The starting design was an 80-residue minibinder that lay against a helical stretch of the conjugal transfer protein TraD from Trichuris suis. Every structure and binding outcome described here came from computation, and none from measurement.

Target sequence, possibly a single domain: MQTRTQDELNNDLAKLNNDFNAWKTKKDAKLLKLYQAKSAMEAKGEDCANASQKIKDLEMQISQRQAKLEKALGRIYERMYKAGASANAKKARQERTHHLCNLGGLVEKAGLGDMAPAALLGMLLQQAEYLQANPAILNRWTERGQVALNEKQID

Starting binder: GKTEDEKLEELINLIRKKAKEKIKKYGPYSLDSPEVVEEIQDEVVEEFGKDSGWSDETIRKVVVIIVDQVANAVLQALNN

In silico complex, binder last:
Amino acid sequence: MQTRTQDELNNDLAKLNNDFNAWKTKKDAKLLKLYQAKSAMEAKGEDCANASQKIKDLEMQISQRQAKLEKALGRIYERMYKAGASANAKKARQERTHHLCNLGGLVEKAGLGDMAPAALLGMLLQQAEYLQANPAILNRWTERGQVALNEKQID
Amino acid sequence: GKTEDEKLEELINLIRKKAKEKIKKYGPYSLDSPEVVEEIQDEVVEEFGKDSGWSDETIRKVVVIIVDQVANAVLQALNN
């Protein structure tokens, strides 16, 4: 049973992007020279069909390699988001459950653990509306909450 | 008197200057905006295209290439 960590997947993303960027830099230099040559031919009134075709072919090559990159990145993003193996799926469920338990722990820490679910939700919705209208309140809430917390666990 | 290589270097440097100005004015992600790229294209065509011998169409395509390079460099710096 094998899984890749988030750090390993991030390294895979970086390698794919870096390899593509190095390759594309070389192709862009060729494109710039082709456009320069095409402009010189146009200034002389010469036929530039050959240069135009070379540009089209190179741009198509770049587009095709870009599409392959996007597909490969998409597979990595899917692995990062979804569990690829059963161990990753189990770990992802445990992390989701742990996150939800941490949020519930905050409700209990605030003294609201016995509040009816509908009342708690209504209160939270009202405060979300207030936050939208008064963004500065987030700083005050954070300062008060930080005093009450013994460690940073909630985003 | 300028050589074709000197003209290309001048064009590239002008595009980089314009891109940096747009980043300073509109923020670090502004080069992803088609409207901002078009602003750069218009300005470069006006400032470089006069007496250059380059068609407007070709200048606009070169702008896209160089602005993309600048945008990628900005993303690398932000994600560093």

The binder's fourth helix supplied Thr58, Lys61, Val62, Ile65 and Ile66, which packed around target Leu32 and Tyr35. Farther along, binder Asp68 formed a salt bridge with target Lys24, and binder Gln69 hydrogen-bonded to target Asp28. Glu4, Asp5 and Leu8 of the binder's first helix, together with its loop residue Trp54, gathered around target Gln36. Each candidate carried swaps in the parent sequence, meaning the best design up to that point.

The first candidate combined D5E and Q69F. Binder Asp5 had formed a salt bridge with target Lys33 and a hydrogen bond to Gln36, while Gln69 had bonded to target Asp28. Versus the parent sequence, this variant was predicted to be much the weaker binder. No reliable pose emerged. Glutamate keeps the charge but lengthens the reach, and phenylalanine cannot replace glutamine's hydrogen bond, so either swap could have been responsible.

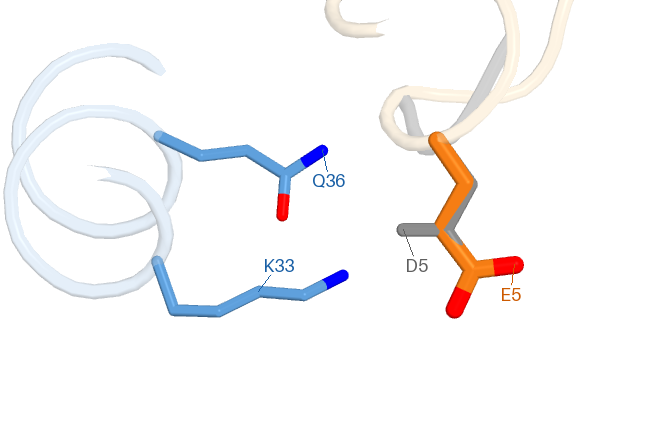
D5E overlaid on the parent pose near target Lys33 and Gln36, with the old side chain gray, the new one orange and target residues blue. Here and below, any dashes link polar atoms that lie close in one sampled model; only those that persist from model to model count as bonds in the text.

N72V and L75V changed the binder's fourth helix, where Asn72 had grazed target Asn21 and Leu75 had made no lasting contact. The variant seemed, in the prediction, to bind more strongly, and it became the parent sequence. The valines added no contacts, but binder Gln76 gained a hydrogen bond to target Asn18. The benefit may have been indirect, and could not be assigned to either swap.

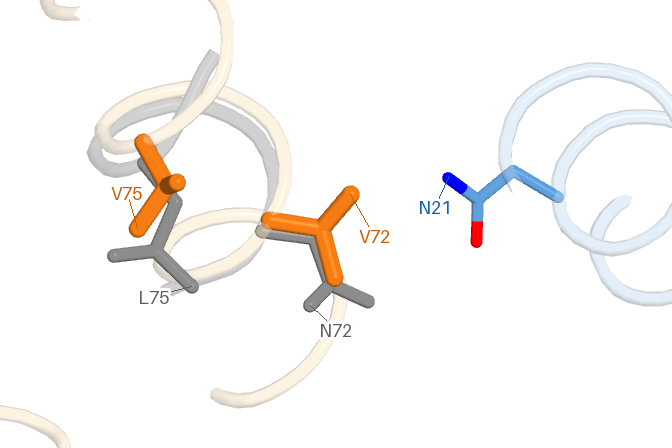
N72V and L75V, shown with target Asn21.

E4V replaced a binder glutamate that had packed against target Gln36 and shared a backbone hydrogen bond with it. Predicted binding was greatly weakened, and the binder could not be placed with confidence. Valine is short, branched and less suited to a helix, so it may have disturbed both the packing and the backbone geometry.

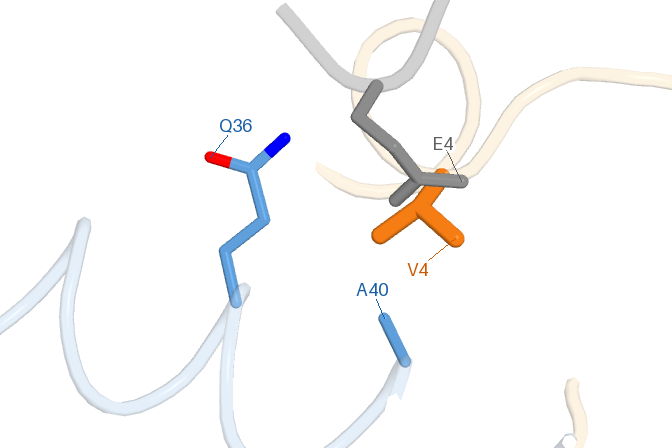
E4V beside target Gln36 and Ala40.

The next candidate paired T58L with K61E, at binder positions that had both rested on target Tyr35. Following these swaps, the modelled complex showed severely impaired binding. It had no dependable pose. Reversing the charge at position 61 may have brought repulsion from target Glu59, although this pair alone could not separate the two effects.

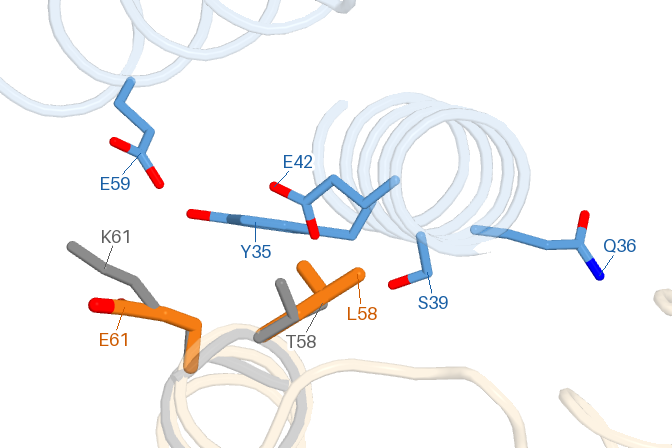
T58L and K61E overlaid on the parent pose near target Tyr35, Ser39, Glu42 and Glu59.

T58L was then made alone, again replacing the threonine that touched target Tyr35. Predicted affinity increased, and the swap was carried forward. Leu58 packed against target Tyr35, Lys38 and Ser39, suggesting that its longer nonpolar side chain covered this surface better. Elsewhere, binder Tyr29 met target Arg144, and binder Asp32 met target Ile137 and Arg140, while the Gln76 hydrogen bond and the packing of binder Leu8 and Ile66 on target Leu32 disappeared. The result pointed to K61E as the liability in the preceding pair.

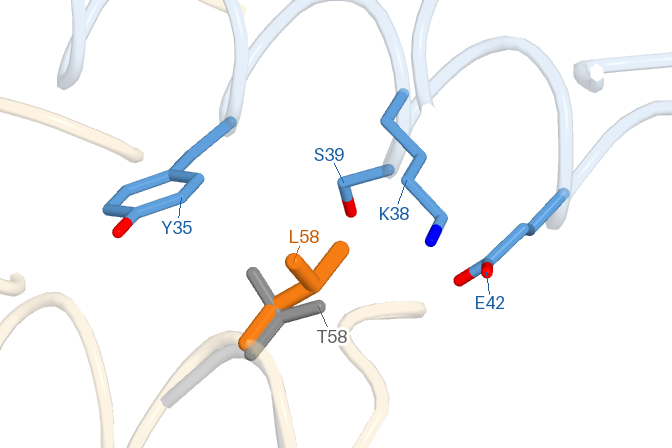
T58L with the old binder overlaid on the new pose, beside target Tyr35, Lys38, Ser39 and Glu42.

L58Q and V67I altered that newly placed leucine and a binder valine with no steady target contact. Against the parent sequence, the variant was probably a far weaker binder, according to the model. Its position was left uncertain. The loss of leucine's packing was the more direct explanation, though an effect of Ile67 on the fold could not be excluded.

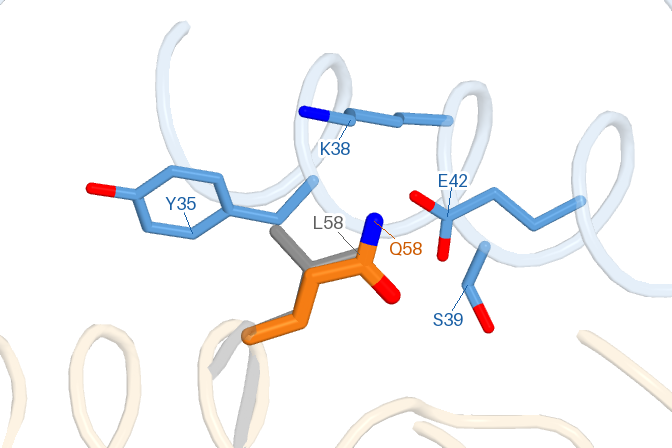
L58Q overlaid on the parent pose near target Tyr35, Lys38, Ser39 and Glu42.

E4A and Q69N shortened the binder side chains that had engaged target Gln36 and Asp28, respectively. This candidate appeared to bind much less strongly in the prediction. No credible arrangement was found. Alanine offers little packing surface, and asparagine may have been too short to reach Asp28 despite retaining an amide.

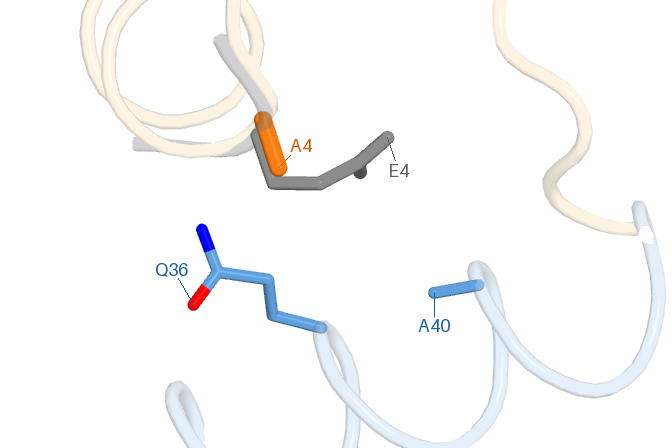
E4A overlaid on the parent pose near target Gln36 and Ala40.

L8Q put an amide in place of the binder leucine lying against target Gln36. Computed binding was weakened relative to the parent sequence. Gln8 instead packed on target Leu32 and hydrogen-bonded to its backbone, and binder Glu4 picked up target Ala40. These additions apparently did not repay the loss of leucine, perhaps because burying a polar group means stripping away its water.

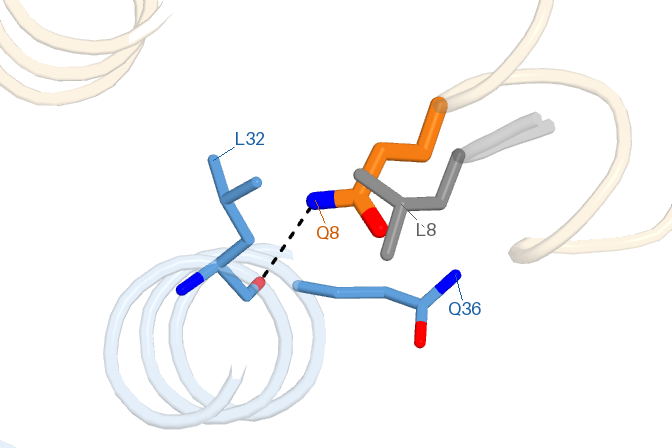
L8Q beside target Leu32 and Gln36.

I15V and Y29E came next. Binder Ile15 had no persistent target contact, whereas Tyr29, in the second helix, had leaned on target Arg144. With these swaps the complex showed improved predicted binding, and both entered the parent sequence. Neither new residue held a steady contact. Binder Asp32 also lost target Ile137 and Arg140, and binder Pro34 lost target Tyr130. The contacts did not explain the gain, but they suggested that this secondary patch was dispensable.

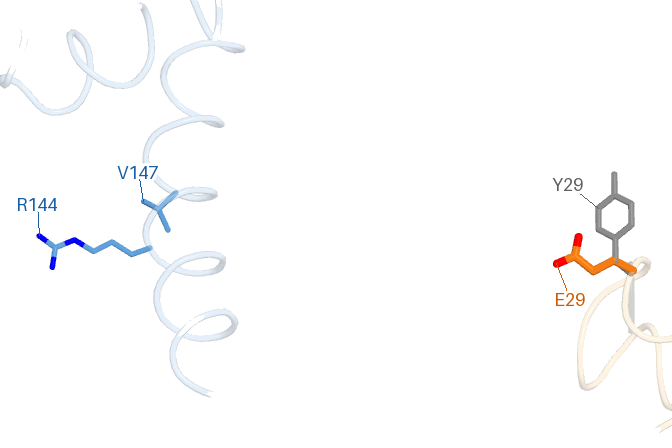
Y29E, shown with target Arg144 and Val147.

D5Q and L58W changed the binder's partner for target Lys33 and Gln36, along with the leucine covering target Tyr35, Lys38 and Ser39. Predicted affinity decreased sharply. The model gave no trustworthy pose. Neutral glutamine cannot form the salt bridge, and tryptophan may have been too bulky, but their contributions were not separated.

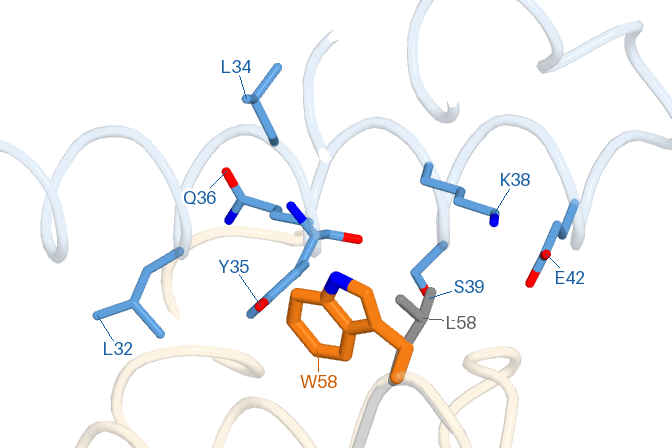
L58W overlaid on the parent pose near target Tyr35, Lys38, Ser39 and Glu42.

Another candidate joined E35G, at a binder position without steady target contact, to L58N at the same packing leucine. It was predicted to be about as good a binder as the parent sequence, which was retained. Asn58 kept target Tyr35 and hydrogen-bonded to target Ser39 and Glu42. Binder Glu4 gained target Ala40 and binder Ile66 regained target Leu32, while binder Lys61 lost a salt bridge to target Glu59. Well-placed hydrogen bonds may have compensated for leucine's packing, although Gly35, still out of contact, could have contributed indirectly.

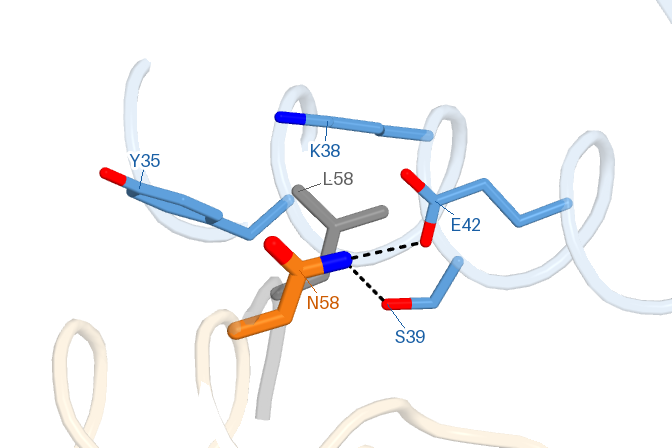
L58N beside target Tyr35, Lys38, Ser39 and Glu42.

L58Q was also tested alone, replacing the leucine on target Tyr35, Lys38 and Ser39. The modelled variant seemed to bind far less strongly than the parent sequence. Gln58 retained only Tyr35, with neither leucine's broader packing nor asparagine's hydrogen bonds. Its extra methylene probably put the amide out of register, and this swap could by itself have accounted for the earlier result with V67I.

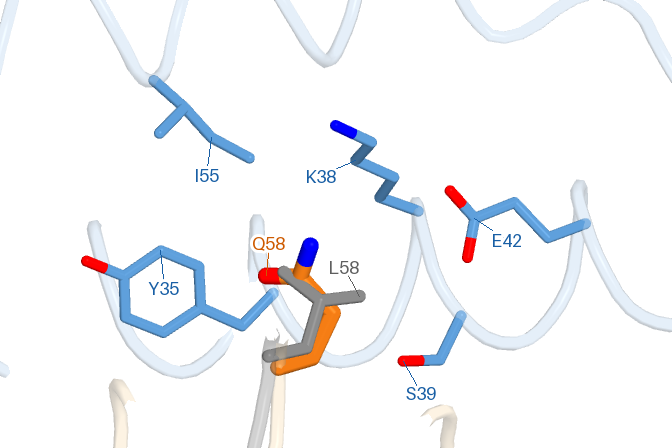
L58Q among target Tyr35, Lys38, Ser39, Glu42 and Ile55.

V72N and Q76K altered the edge of the interface, where binder Val72 had brushed target Asn21 and Gln76 had lightly touched target Asn18 and Asn21. Predicted binding was markedly weakened. Neither replacement kept a steady contact, the binder shifted, and its Gln69 lost the hydrogen bond to target Asp28. These peripheral positions may therefore have influenced how the whole helix sat.

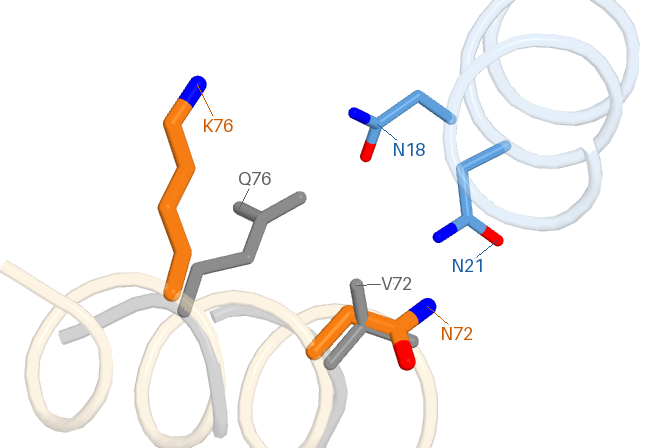
V72N and Q76K, shown with target Asn18 and Asn21.

L58F and I65F placed aromatic rings at two binder packing positions. Leu58 had covered target Tyr35, Lys38 and Ser39, and Ile65 had nestled among target Asp28, Leu31, Leu32 and Tyr35. After these swaps the computed complex showed greatly impaired binding. No convincing pose remained, plausibly because one or both rings crowded a surface fitted to smaller side chains.

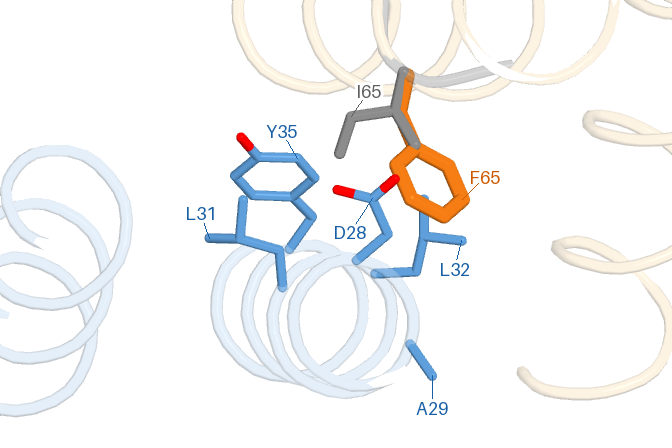
I65F overlaid on the parent pose near target Asp28, Leu31, Leu32 and Tyr35.

L8H and Q76R replaced the binder leucine against target Gln36 and the glutamine skimming target Asn18 and Asn21. Expected affinity fell steeply. His8 still packed on Gln36, but Arg76 made no stable contact, and the bond between binder Gln69 and target Asp28 was lost. That bond had also vanished in the candidate carrying Q76K, hinting that a positive charge here was unhelpful, though neither swap was tested alone.

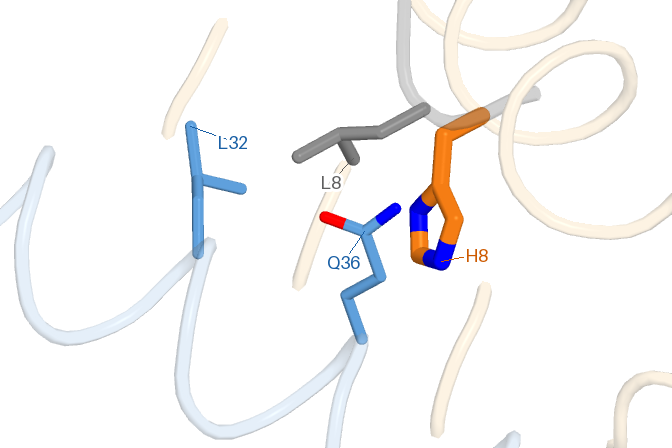
L8H beside target Leu32 and Gln36.

E4N and L8A shortened two binder residues that had both packed against target Gln36, with Glu4 also sharing the backbone hydrogen bond. Relative to the parent sequence, the variant was predicted to be a far weaker binder. Its placement was unresolved. Together, the smaller side chains probably left too little surface to hold the first helix against the target.

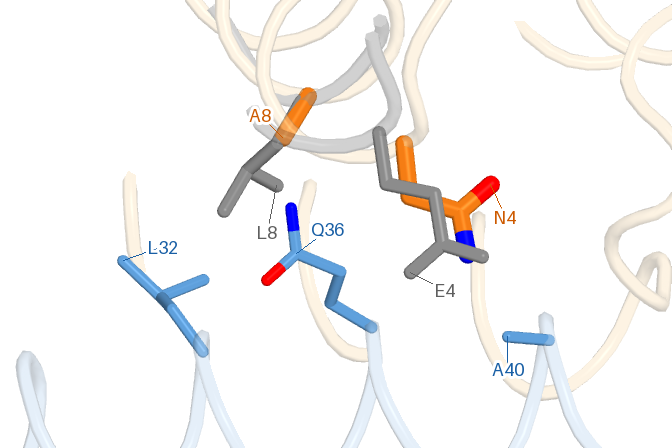
E4N and L8A overlaid on the parent pose near target Leu32, Gln36 and Ala40.

The best design overall thus carried I15V, Y29E, T58L, N72V and L75V. It had a confidently modelled interface and was predicted to bind far better than the starting design.

Final binder: GKTEDEKLEELINLVRKKAKEKIKKYGPESLDSPEVVEEIQDEVVEEFGKDSGWSDELIRKVVVIIVDQVAVAVVQALNN

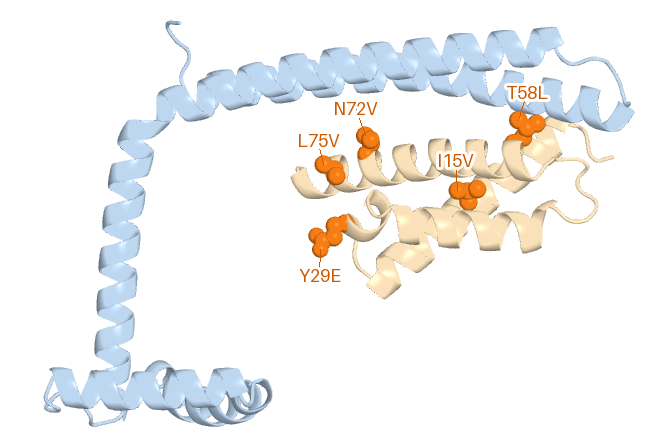
The final complex, with the target pale blue, the binder pale orange and side chains that differ from the start as orange spheres.

The predictions favored a binder that covered target Leu32 and Tyr35 with medium-sized aliphatic side chains, namely Val62 and Ile65, with Leu58 extending the packing to target Lys38 and Ser39. At binder position 58, hydrogen-bonding asparagine was a comparable alternative alongside E35G, whereas glutamine was disfavored, as were the pairs that introduced aromatic rings. Around target Gln36, the preferred arrangement kept binder Glu4, nonpolar Leu8 and Trp54, with the backbone of binder Gly53 bonding to target Ser39.

Complementary polar groups bordered this core: binder Asp5 faced target Lys33, Lys61 faced target Glu59, Asp68 faced target Lys24, and Gln69 bonded to target Asp28. The predictions argued against smaller side chains at binder position 4, polar ones at 8 and a negative charge at 61. On the less certain evidence of paired swaps, they also favored leaving Asp5 and Gln69 unchanged and avoiding a positive charge at 76.